The starting design is a 63-residue minibinder with three helices, and the modelling finds no dependable way to seat it on its target, the bacterial small ribosomal subunit protein bS20.

Target sequence: MAKRIKSGLKRRRQNEVRRNRNRAVRTRVRNAIKVLRAAITSGDAGQVKELLPRTVSVIEGGVRKGVFQRNTASRYKSRLTVQANAVLQPKQS

Starting sequence: PSREERVQAILDALLEKYEERGGSKSFSVIKEIVNAVTEKYEDSVEDDEIFEAIDLFFEILNQ

The predicted pose of the binder on its target:
């Protein structure tokens, strides 16, 4: 088999590279959500206050890069914001 | 395994790790638990399965 890239092999390798970069973006989004959720669960208001805007920005970046669906992102941002506010302002109904 | 079984397996692993850490709800411990457990499953399950298990874990801890 020739070492040089043929049309079919080049396309498959390009797809692998694209998938790996998309995985890295998805991992970043996933980790940001996990860390914020951990802060919310622990009731650490200082961490929640710092992490919430960062997590929202990371989620929005994932949507812009096409790795995270817009509707899914909107649900997560809304849930995370409500949960975070409950820690920051516990009088909320 | 079904989707429900995959979610339950992750949840069970989260709860087991939580008990191993003495039931601490500190941010650093909870962060370690979630990251360590979910990392094992990231290549074998869908992202929303992981997040669902994490949601259930947090709901249990907040009871």
């Amino acid at each position: 088999m020739a070492k040089r890239i043929k049309s079919g092999l080049k396309r498959r390798r390009q797809n692998e590279v694209r998938r790996n970069r998309n995985r890295a973006v998805r991992t970043r989004v996933r980790n940001a959500i996990k860390v914020l959720r951990a802060a919310i669960t622990s009731g650490d208001a200082g961490q929640v206050k710092e992490l919430l805007p960062r997590t929202v920005s990371v989620i929005e970046g994932g949507v812009r890069k096409g790795v995270f669906q817009r509707n899914t992102a909107s649900r997560y941002k809304s849930r995370l914001t409500v949960q975070a506010n409950a820690v920051l302002q516990p009088k909320q109904s | 395994p079904s989707r429900e079984e995959r979610v339950q397996a992750i949840l069970d692993a989260l709860l087991e790790k939580y008990e191993e850490r003495g039931g601490s709800k500190s941010f650093s411990v909870i962060k370690e638990i979630v990251n360590a457990v979910t990392e094992k499953y990231e290549d074998s399950v869908e992202d929303d399965e992981i997040f669902e298990a994490i949601d259930l874990f947090f709901e249990i801890l907040n009871q």

Every structure and outcome here comes from computation, and nothing has been measured at the bench. Each step mutates the parent sequence, meaning the best design so far. Mutated residues always belong to the binder, and target residues are marked as such.

## Step 1: Positions 35, 50 and 54

Asn35 to Asp in helix 2 comes with Ile50 to Tyr and Ile54 to Leu in helix 3. None of the old residues has a known partner. What do an added acid, an aromatic ring and a reshaped aliphatic side chain do?

Prediction: The variant underperforms in silico and is dropped. Its placement is as uncertain as before, so contacts offer no explanation.

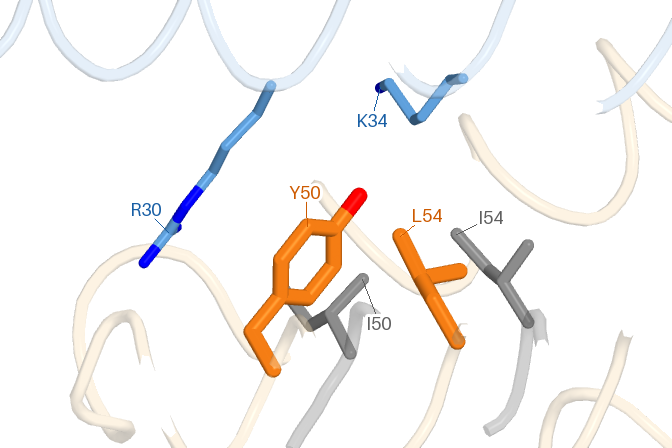
Ile54 to Leu and Ile50 to Tyr are shown with target Arg30 and Lys34, with old side chains gray, new ones orange and target residues blue. These views use one predicted model apiece and draw its polar contacts as dashes; some don't hold up in repeat predictions, and the text doesn't count them.

## Step 2: Positions 38 and 47

Thr38 to Trp puts a large ring on helix 2, and Asp47 to Gln removes a charge from helix 3. Neither old residue has established contacts. How does the pair fare?

Prediction: The modelled interaction gets weaker, and the starting design stays. No reliable pose emerges. Losing an acid may be unhelpful against so basic a target, but the tryptophan could equally be responsible.

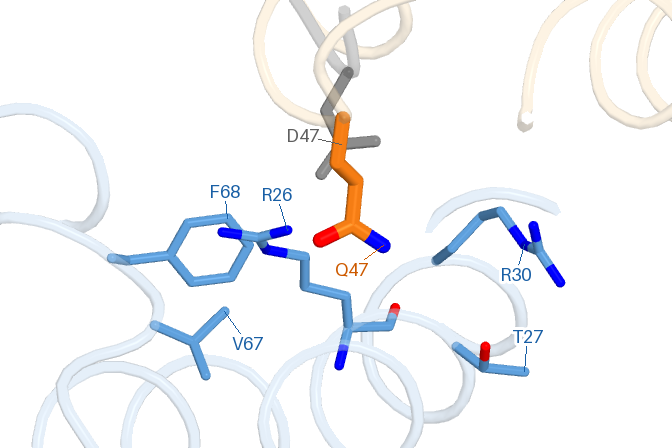
Asp47 to Gln is shown with target Arg26, Thr27, Arg30, Val67 and Phe68.

## Step 3: Positions 50 and 58

Ile50 to Arg and Phe58 to Trp enlarge two hydrophobic residues of helix 3, neither with a defined partner. What follows from the extra bulk and positive charge?

Prediction: Predicted affinity decreases, and both mutations are discarded. The binder still has no settled position from which to read a cause.

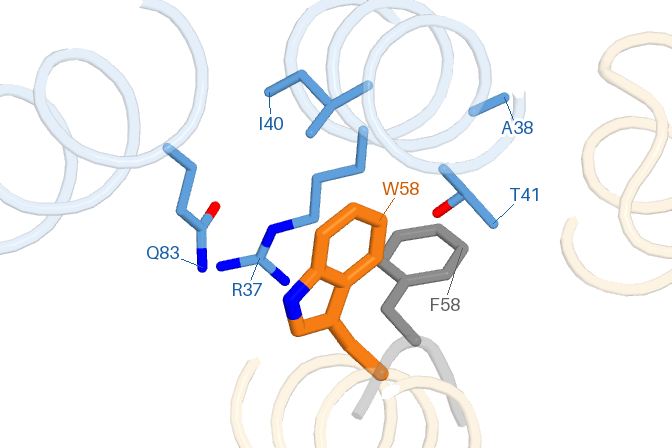
Phe58 to Trp is shown with target Arg37, Ala38, Ile40, Thr41 and Gln83.

## Step 4: Position 59

Glu59 to Arg reverses a charge near the end of helix 3, where no contacts can yet be assigned. How does this play against a target rich in arginine and lysine?

Prediction: The variant outperforms the start in silico and becomes the parent sequence. The binder now takes a definite pose, although Arg59 makes no consistent contact with the target. The benefit may be indirect, perhaps through the charge balance of an acidic helix.

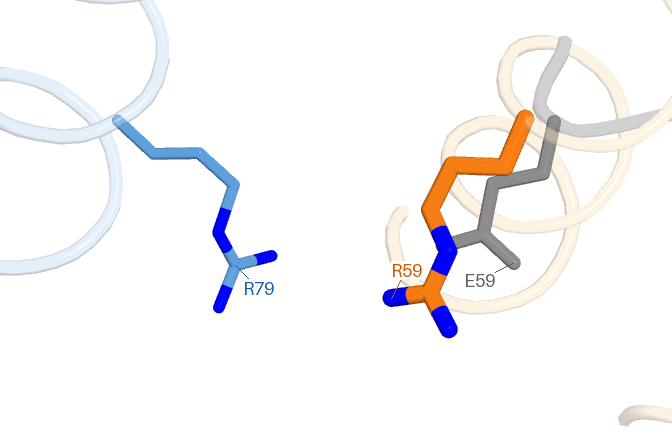
Glu59 to Arg is shown with target Arg79.

## Step 5: Position 26

Ser26, in the loop before helix 2, only grazes target Ser42. What does Ser26 to Asn change?

Prediction: The modelled interaction is essentially unchanged, so the parent sequence stays. Asn26 brushes the same serine, which suggests that one small polar residue serves as well as another at this edge.

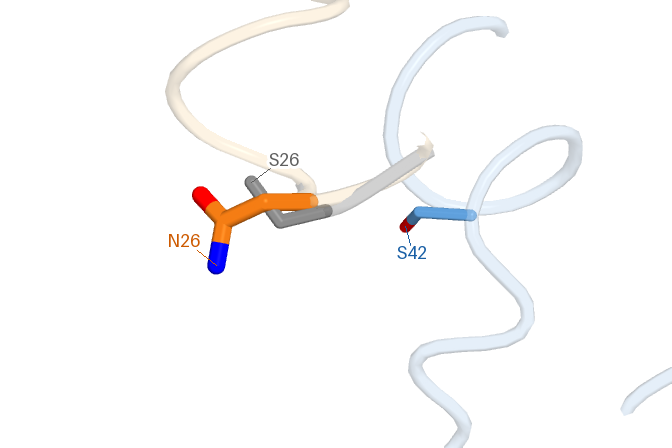
Ser26 to Asn is shown with target Ser42.

## Step 6: Positions 19 and 47

Glu19 to Arg alters a helix 1 residue with no regular partner on the target. Asp47 to Glu lengthens an acid that rests against target Arg26 and Phe68 and forms salt bridges with target Arg26 and Arg30. What is their joint effect?

Prediction: Predicted affinity decreases sharply, and the pair is rejected. The binder can no longer be placed reliably, and this step cannot assign the loss to either mutation.

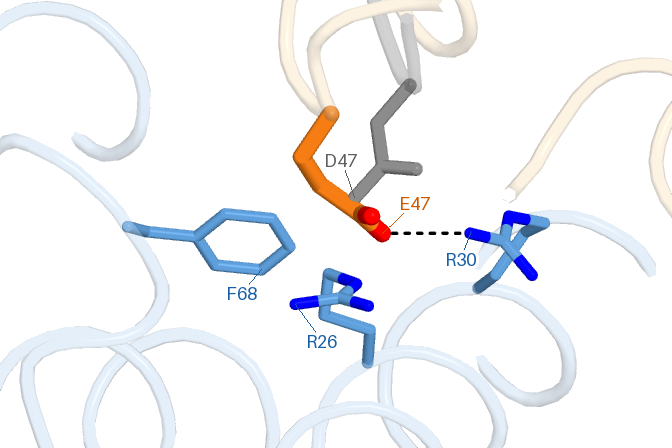
Asp47 to Glu is shown with target Arg26, Arg30 and Phe68.

## Step 7: Positions 30 and 47

Ile30 to Leu reshapes a helix 2 side chain lying against target Ala38 and Thr41. It comes with Asp47 to Glu, at the acid beside target Arg26, Arg30 and Phe68. How does this pairing do?

Prediction: The modelled interaction gets much stronger, and both mutations enter the parent sequence. Leu30 keeps the old contacts and adds target Ser42. Glu47 leaves target Arg26 and Phe68, hydrogen bonds to target Thr27, and lies along that residue and Arg30.

Binder Phe58 also gains contact with target Ala38, while binder Thr38 stops resting on target Lys34 and binder Glu42 loses its salt bridge to target Arg30. The binder seems to shift into a better fit. Since Glu47 also appears in step 6, its value probably depends on its company.

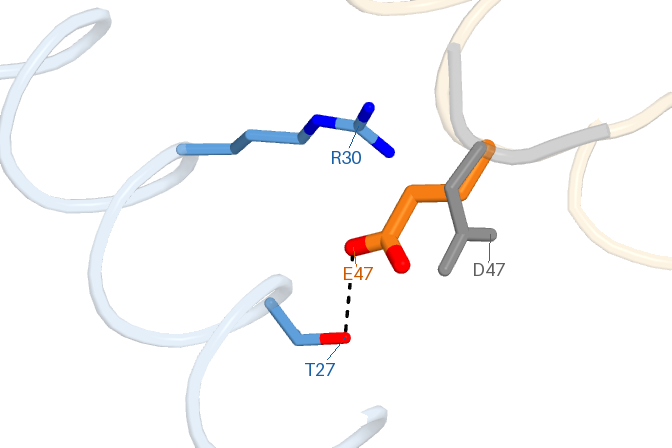
Asp47 to Glu is shown with target Thr27 and Arg30, with the old binder overlaid on the new pose.

## Step 8: Position 4

Glu4 lies near the start of helix 1 and has no lasting contact with the target. Does Glu4 to Arg matter?

Prediction: The variant underperforms by a wide margin in silico and is set aside. Arg4 makes no consistent contact either, so the interface does not explain the drop.

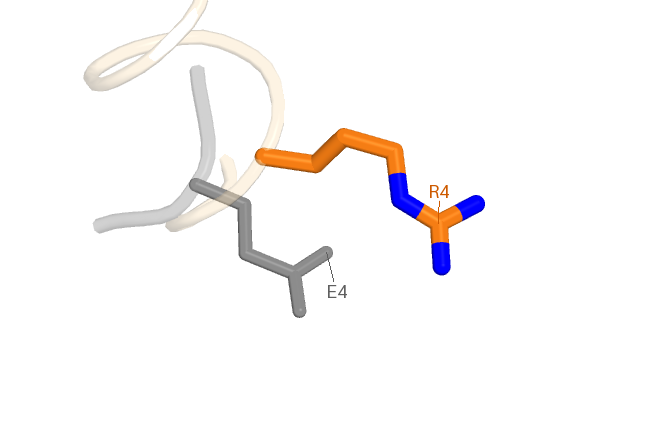
Glu4 to Arg is shown, with no target residue near enough to draw.

## Step 9: Positions 34 and 54

Val34 in helix 2 and Ile54 in helix 3 both press against target Lys34. What happens when Val34 to Ile enlarges one and Ile54 to Ser shrinks the other?

Prediction: Predicted affinity falls steeply, the pose becomes uncertain, and the parent sequence is retained. A lysine's long hydrocarbon stem makes a good neighbor for nonpolar side chains. Serine probably removes some of that support, though crowding by Ile34 could also contribute.

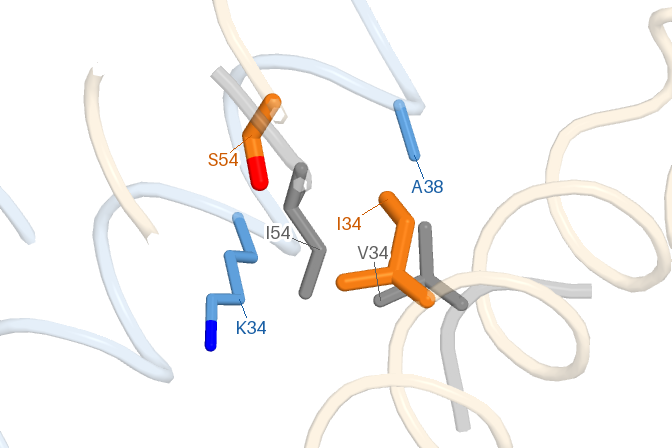
Val34 to Ile and Ile54 to Ser are shown with target Lys34 and Ala38.

## Step 10: Positions 10 and 17

Ile10 to Val and Lys17 to Arg are conservative swaps in helix 1, at residues that do not regularly touch the target. What do they do?

Prediction: The modelled interaction gets stronger, and both are carried forward. Neither new residue engages the target. An effect on the binder's own fold is possible, but the contacts give no reason.

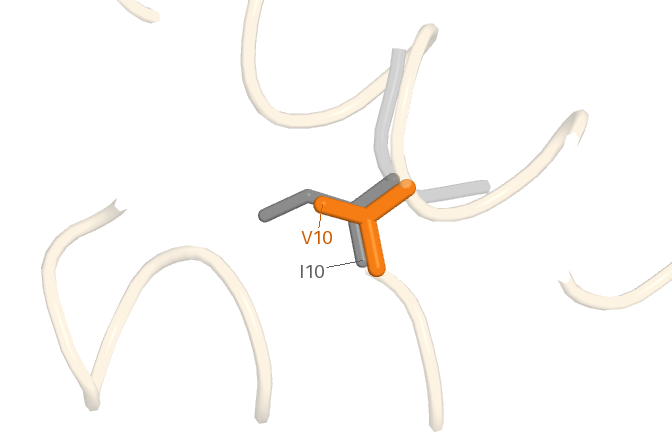
Ile10 to Val is shown, with no target residue within drawing range.

## Step 11: Positions 4, 13 and 19

Glu4 to Arg, Ala13 to Asp and Glu19 to Arg redistribute charge along helix 1. None of the old residues has a stable target contact. How does the trio compare?

Prediction: Predicted affinity increases, and all three join the parent sequence, still without engaging the target. Arg4 underperforms alone in step 8, and Arg19 belongs to the rejected pair of step 6, so the surrounding sequence appears to matter. Asp13 might offset the added positive charge, but no variant isolates it.

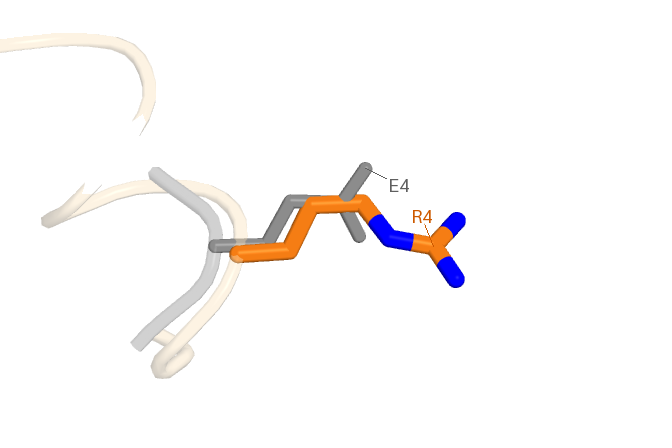
Glu4 to Arg is shown, with no target residue close by.

## Step 12: Positions 30 and 48

Leu30 covers target Ala38, Thr41 and Ser42, while Asp48 in helix 3 just brushes target Arg30. What comes of Leu30 to Lys with Asp48 to Tyr?

Prediction: The modelled interaction gets much weaker, and neither is kept. The binder loses its defined placement. Lysine likely suits this small, uncharged patch less well than leucine, and replacing an acid near an arginine may add to the cost.

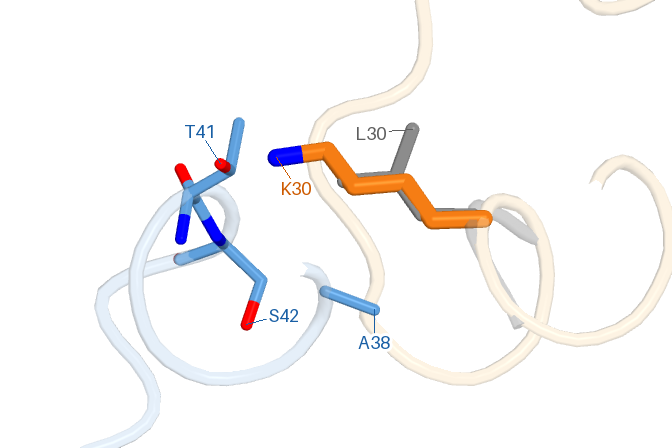
Leu30 to Lys is shown with target Ala38, Thr41 and Ser42, with the variant overlaid on the earlier pose.

## Step 13: Position 54

Ile54 sits within helix 3, against target Lys34. What is the effect of Ile54 to Pro?

Prediction: This variant falls far behind in silico, has no dependable pose, and is dropped. Proline lacks the backbone hydrogen needed for helical hydrogen bonding and offers less nonpolar reach. It probably both distorts the helix and gives up the lysine contact.

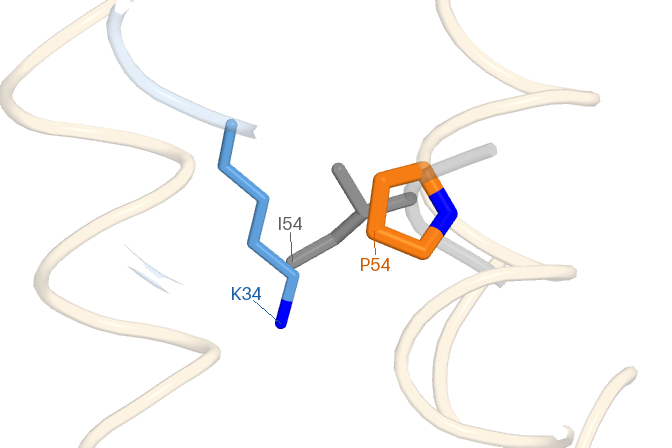
Ile54 to Pro is shown with target Lys34.

## Step 14: Positions 47 and 58

In the current parent sequence, Glu47 hydrogen bonds to target Thr27 and forms a salt bridge with target Arg30. Phe58 lies over target Arg37, Ala38 and Thr41. How do Glu47 to Phe and Phe58 to Tyr fare?

Prediction: Predicted affinity decreases greatly, and the parent sequence stands. The pose is no longer reliable. Phenylalanine can make neither of the glutamate's polar bonds, and tyrosine's hydroxyl may fit poorly, but the two effects cannot be separated.

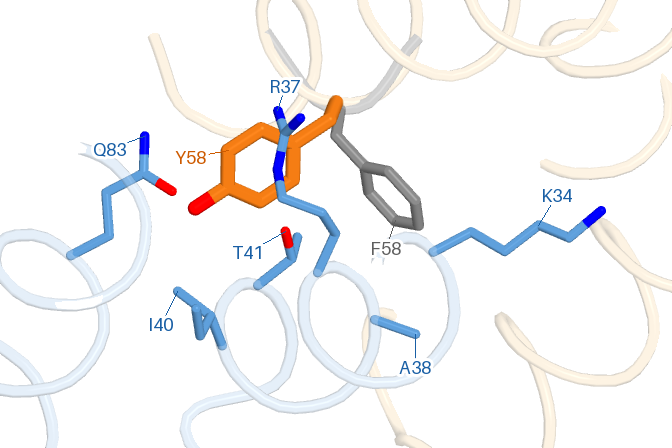
Phe58 to Tyr is shown with target Lys34, Arg37, Ala38 and Thr41, with the variant superposed on the earlier pose.

## Step 15: Positions 26, 31 and 34

Ser26 grazes target Ser42, Lys31 in helix 2 grazes target Ala38, and Val34 rests on target Lys34. What results from Ser26 to Thr, Lys31 to Leu and Val34 to Thr?

Prediction: The variant roughly ties in silico and is not adopted. Thr26 and Thr34 keep the old contacts, and Leu31 settles against target Val35 and Ala38. Target Lys34 trades a hydrogen bond with binder Thr38 for one with binder Asn35. Threonine's valine-like shape may preserve the fit, and the added nonpolar contact brings no net gain in this combination.

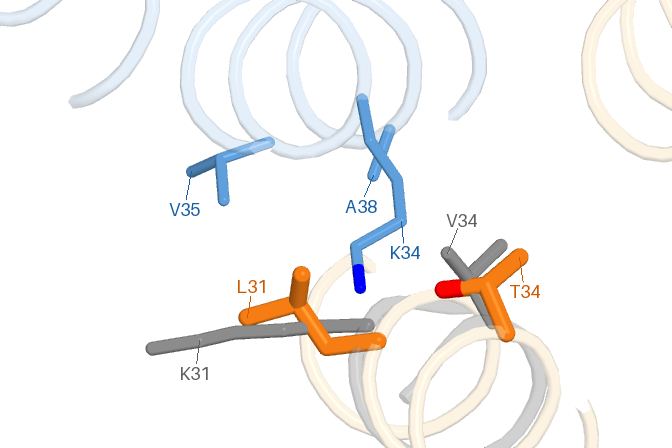
Lys31 to Leu and Val34 to Thr are shown with target Lys34, Val35 and Ala38.

## Step 16: Positions 27, 30 and 55

Phe27 in helix 2 nestles among target Val35, Ala38, Ala39, Gln47 and Leu51, with Leu30 on the adjoining patch. Asp55 in helix 3 forms salt bridges with target Arg37 and Arg79. What do Phe27 to Lys, Leu30 to Glu and Asp55 to Phe produce?

Prediction: The modelled interaction weakens drastically, the pose is lost, and the set is rejected. Two charges replace nonpolar contacts, and a ring replaces an acid held between arginines. Each is a plausible mismatch, though their shares are unknown.

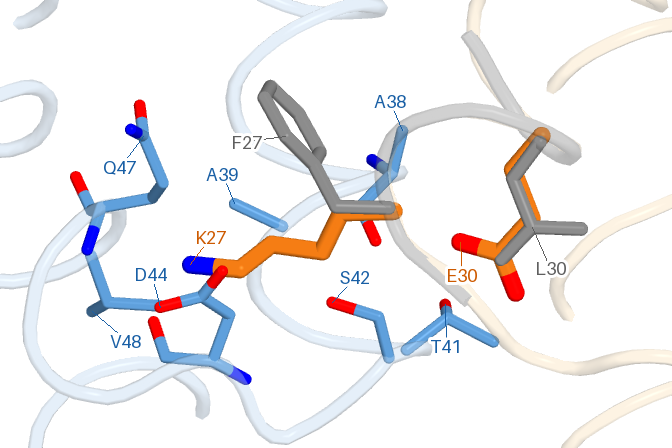
Phe27 to Lys and Leu30 to Glu are shown with target Ala38, Ala39, Thr41, Ser42 and Gln47, with the variant laid over the earlier pose.

## Step 17: Positions 26 and 51

Ser26 lightly touches target Ser42, and Phe51 in helix 3 fits against target Arg30, Ile33 and Tyr76. How does Ser26 to Thr do alongside Phe51 to Val?

Prediction: Predicted affinity drops heavily, and the parent sequence remains. The variant cannot be seated with confidence. Thr26 is tolerated in step 15, so suspicion falls on valine, which is probably too short to span the ring's three partners.

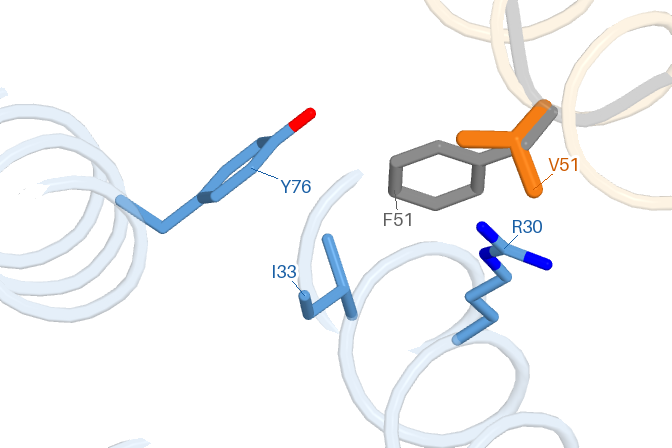
Phe51 to Val is shown with target Arg30, Ile33 and Tyr76, with the variant overlaid on the earlier pose.

## Step 18: Positions 34, 48 and 58

Val34 meets target Lys34, Asp48 skims target Arg30, and Phe58 covers target Arg37, Ala38 and Thr41. What follows from Val34 to Ala, Asp48 to Asn and Phe58 to Leu?

Prediction: The variant underperforms badly in silico, lacks a settled pose, and is discarded. Two smaller side chains may leave gaps against the target helix while an acid near an arginine disappears. No single mutation can be blamed.

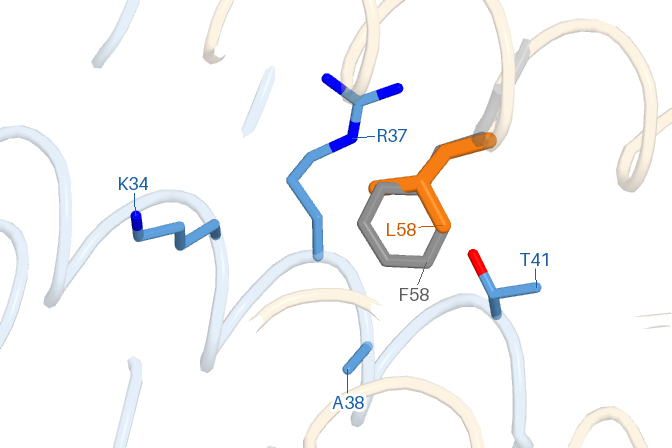
Phe58 to Leu is shown with target Lys34, Arg37, Ala38 and Thr41, with the variant superposed on the earlier pose.

## The resulting design

The best design is the parent sequence from step 11: PSRRERVQAVLDDLLERYRERGGSKSFSVLKEIVNAVTEKYEDSVEEDEIFEAIDLFFRILNQ

It carries Glu4 to Arg, Ile10 to Val, Ala13 to Asp, Lys17 to Arg, Glu19 to Arg, Ile30 to Leu, Asp47 to Glu and Glu59 to Arg. It far outperforms the start in silico, with a confidently modelled interface formed by helices 2 and 3.

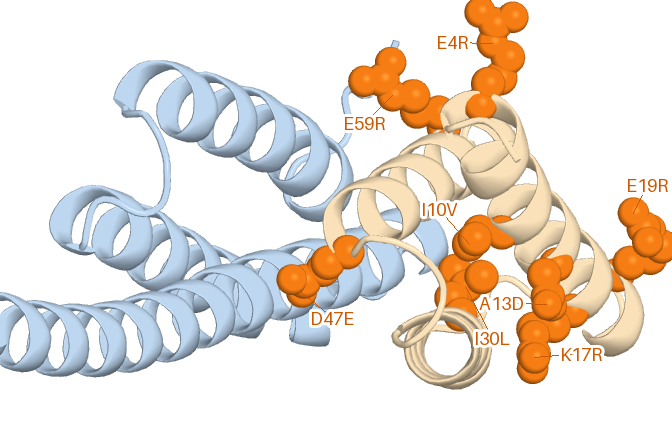
The final complex is shown with the target pale blue, the binder pale orange, and side chains that differ from the start as orange spheres.

## What this target wants

The predictions favor nonpolar cover along the target helix from Arg30 to Ser42. On the binder, that means aromatic rings at 27, 51 and 58, leucine at 30, and a valine-shaped residue at 34 with isoleucine at 54, both against target Lys34. Binder Leu61 adds contact with target Thr41.

Around this core, they favor acids facing the target's arginines: Glu47 by target Thr27 and Arg30, and Asp55 between target Arg37 and Arg79. Binder Thr38 and Asn62 supply hydrogen bonds to target Lys34 and Thr41, respectively. Loop position 26 accepts several small polar residues.

The predictions disfavor charges at 27 or 30, smaller side chains at the core contacts, proline at 54, and rings in place of the interface acids, although most of this evidence comes from combined mutations. Charge matching alone is an incomplete guide: Arg59 helps in silico yet ends up near the like charge of target Arg79, and helix 1 mutations shift predicted affinity without steady target contacts. Such changes are best judged in the sequence that will carry them.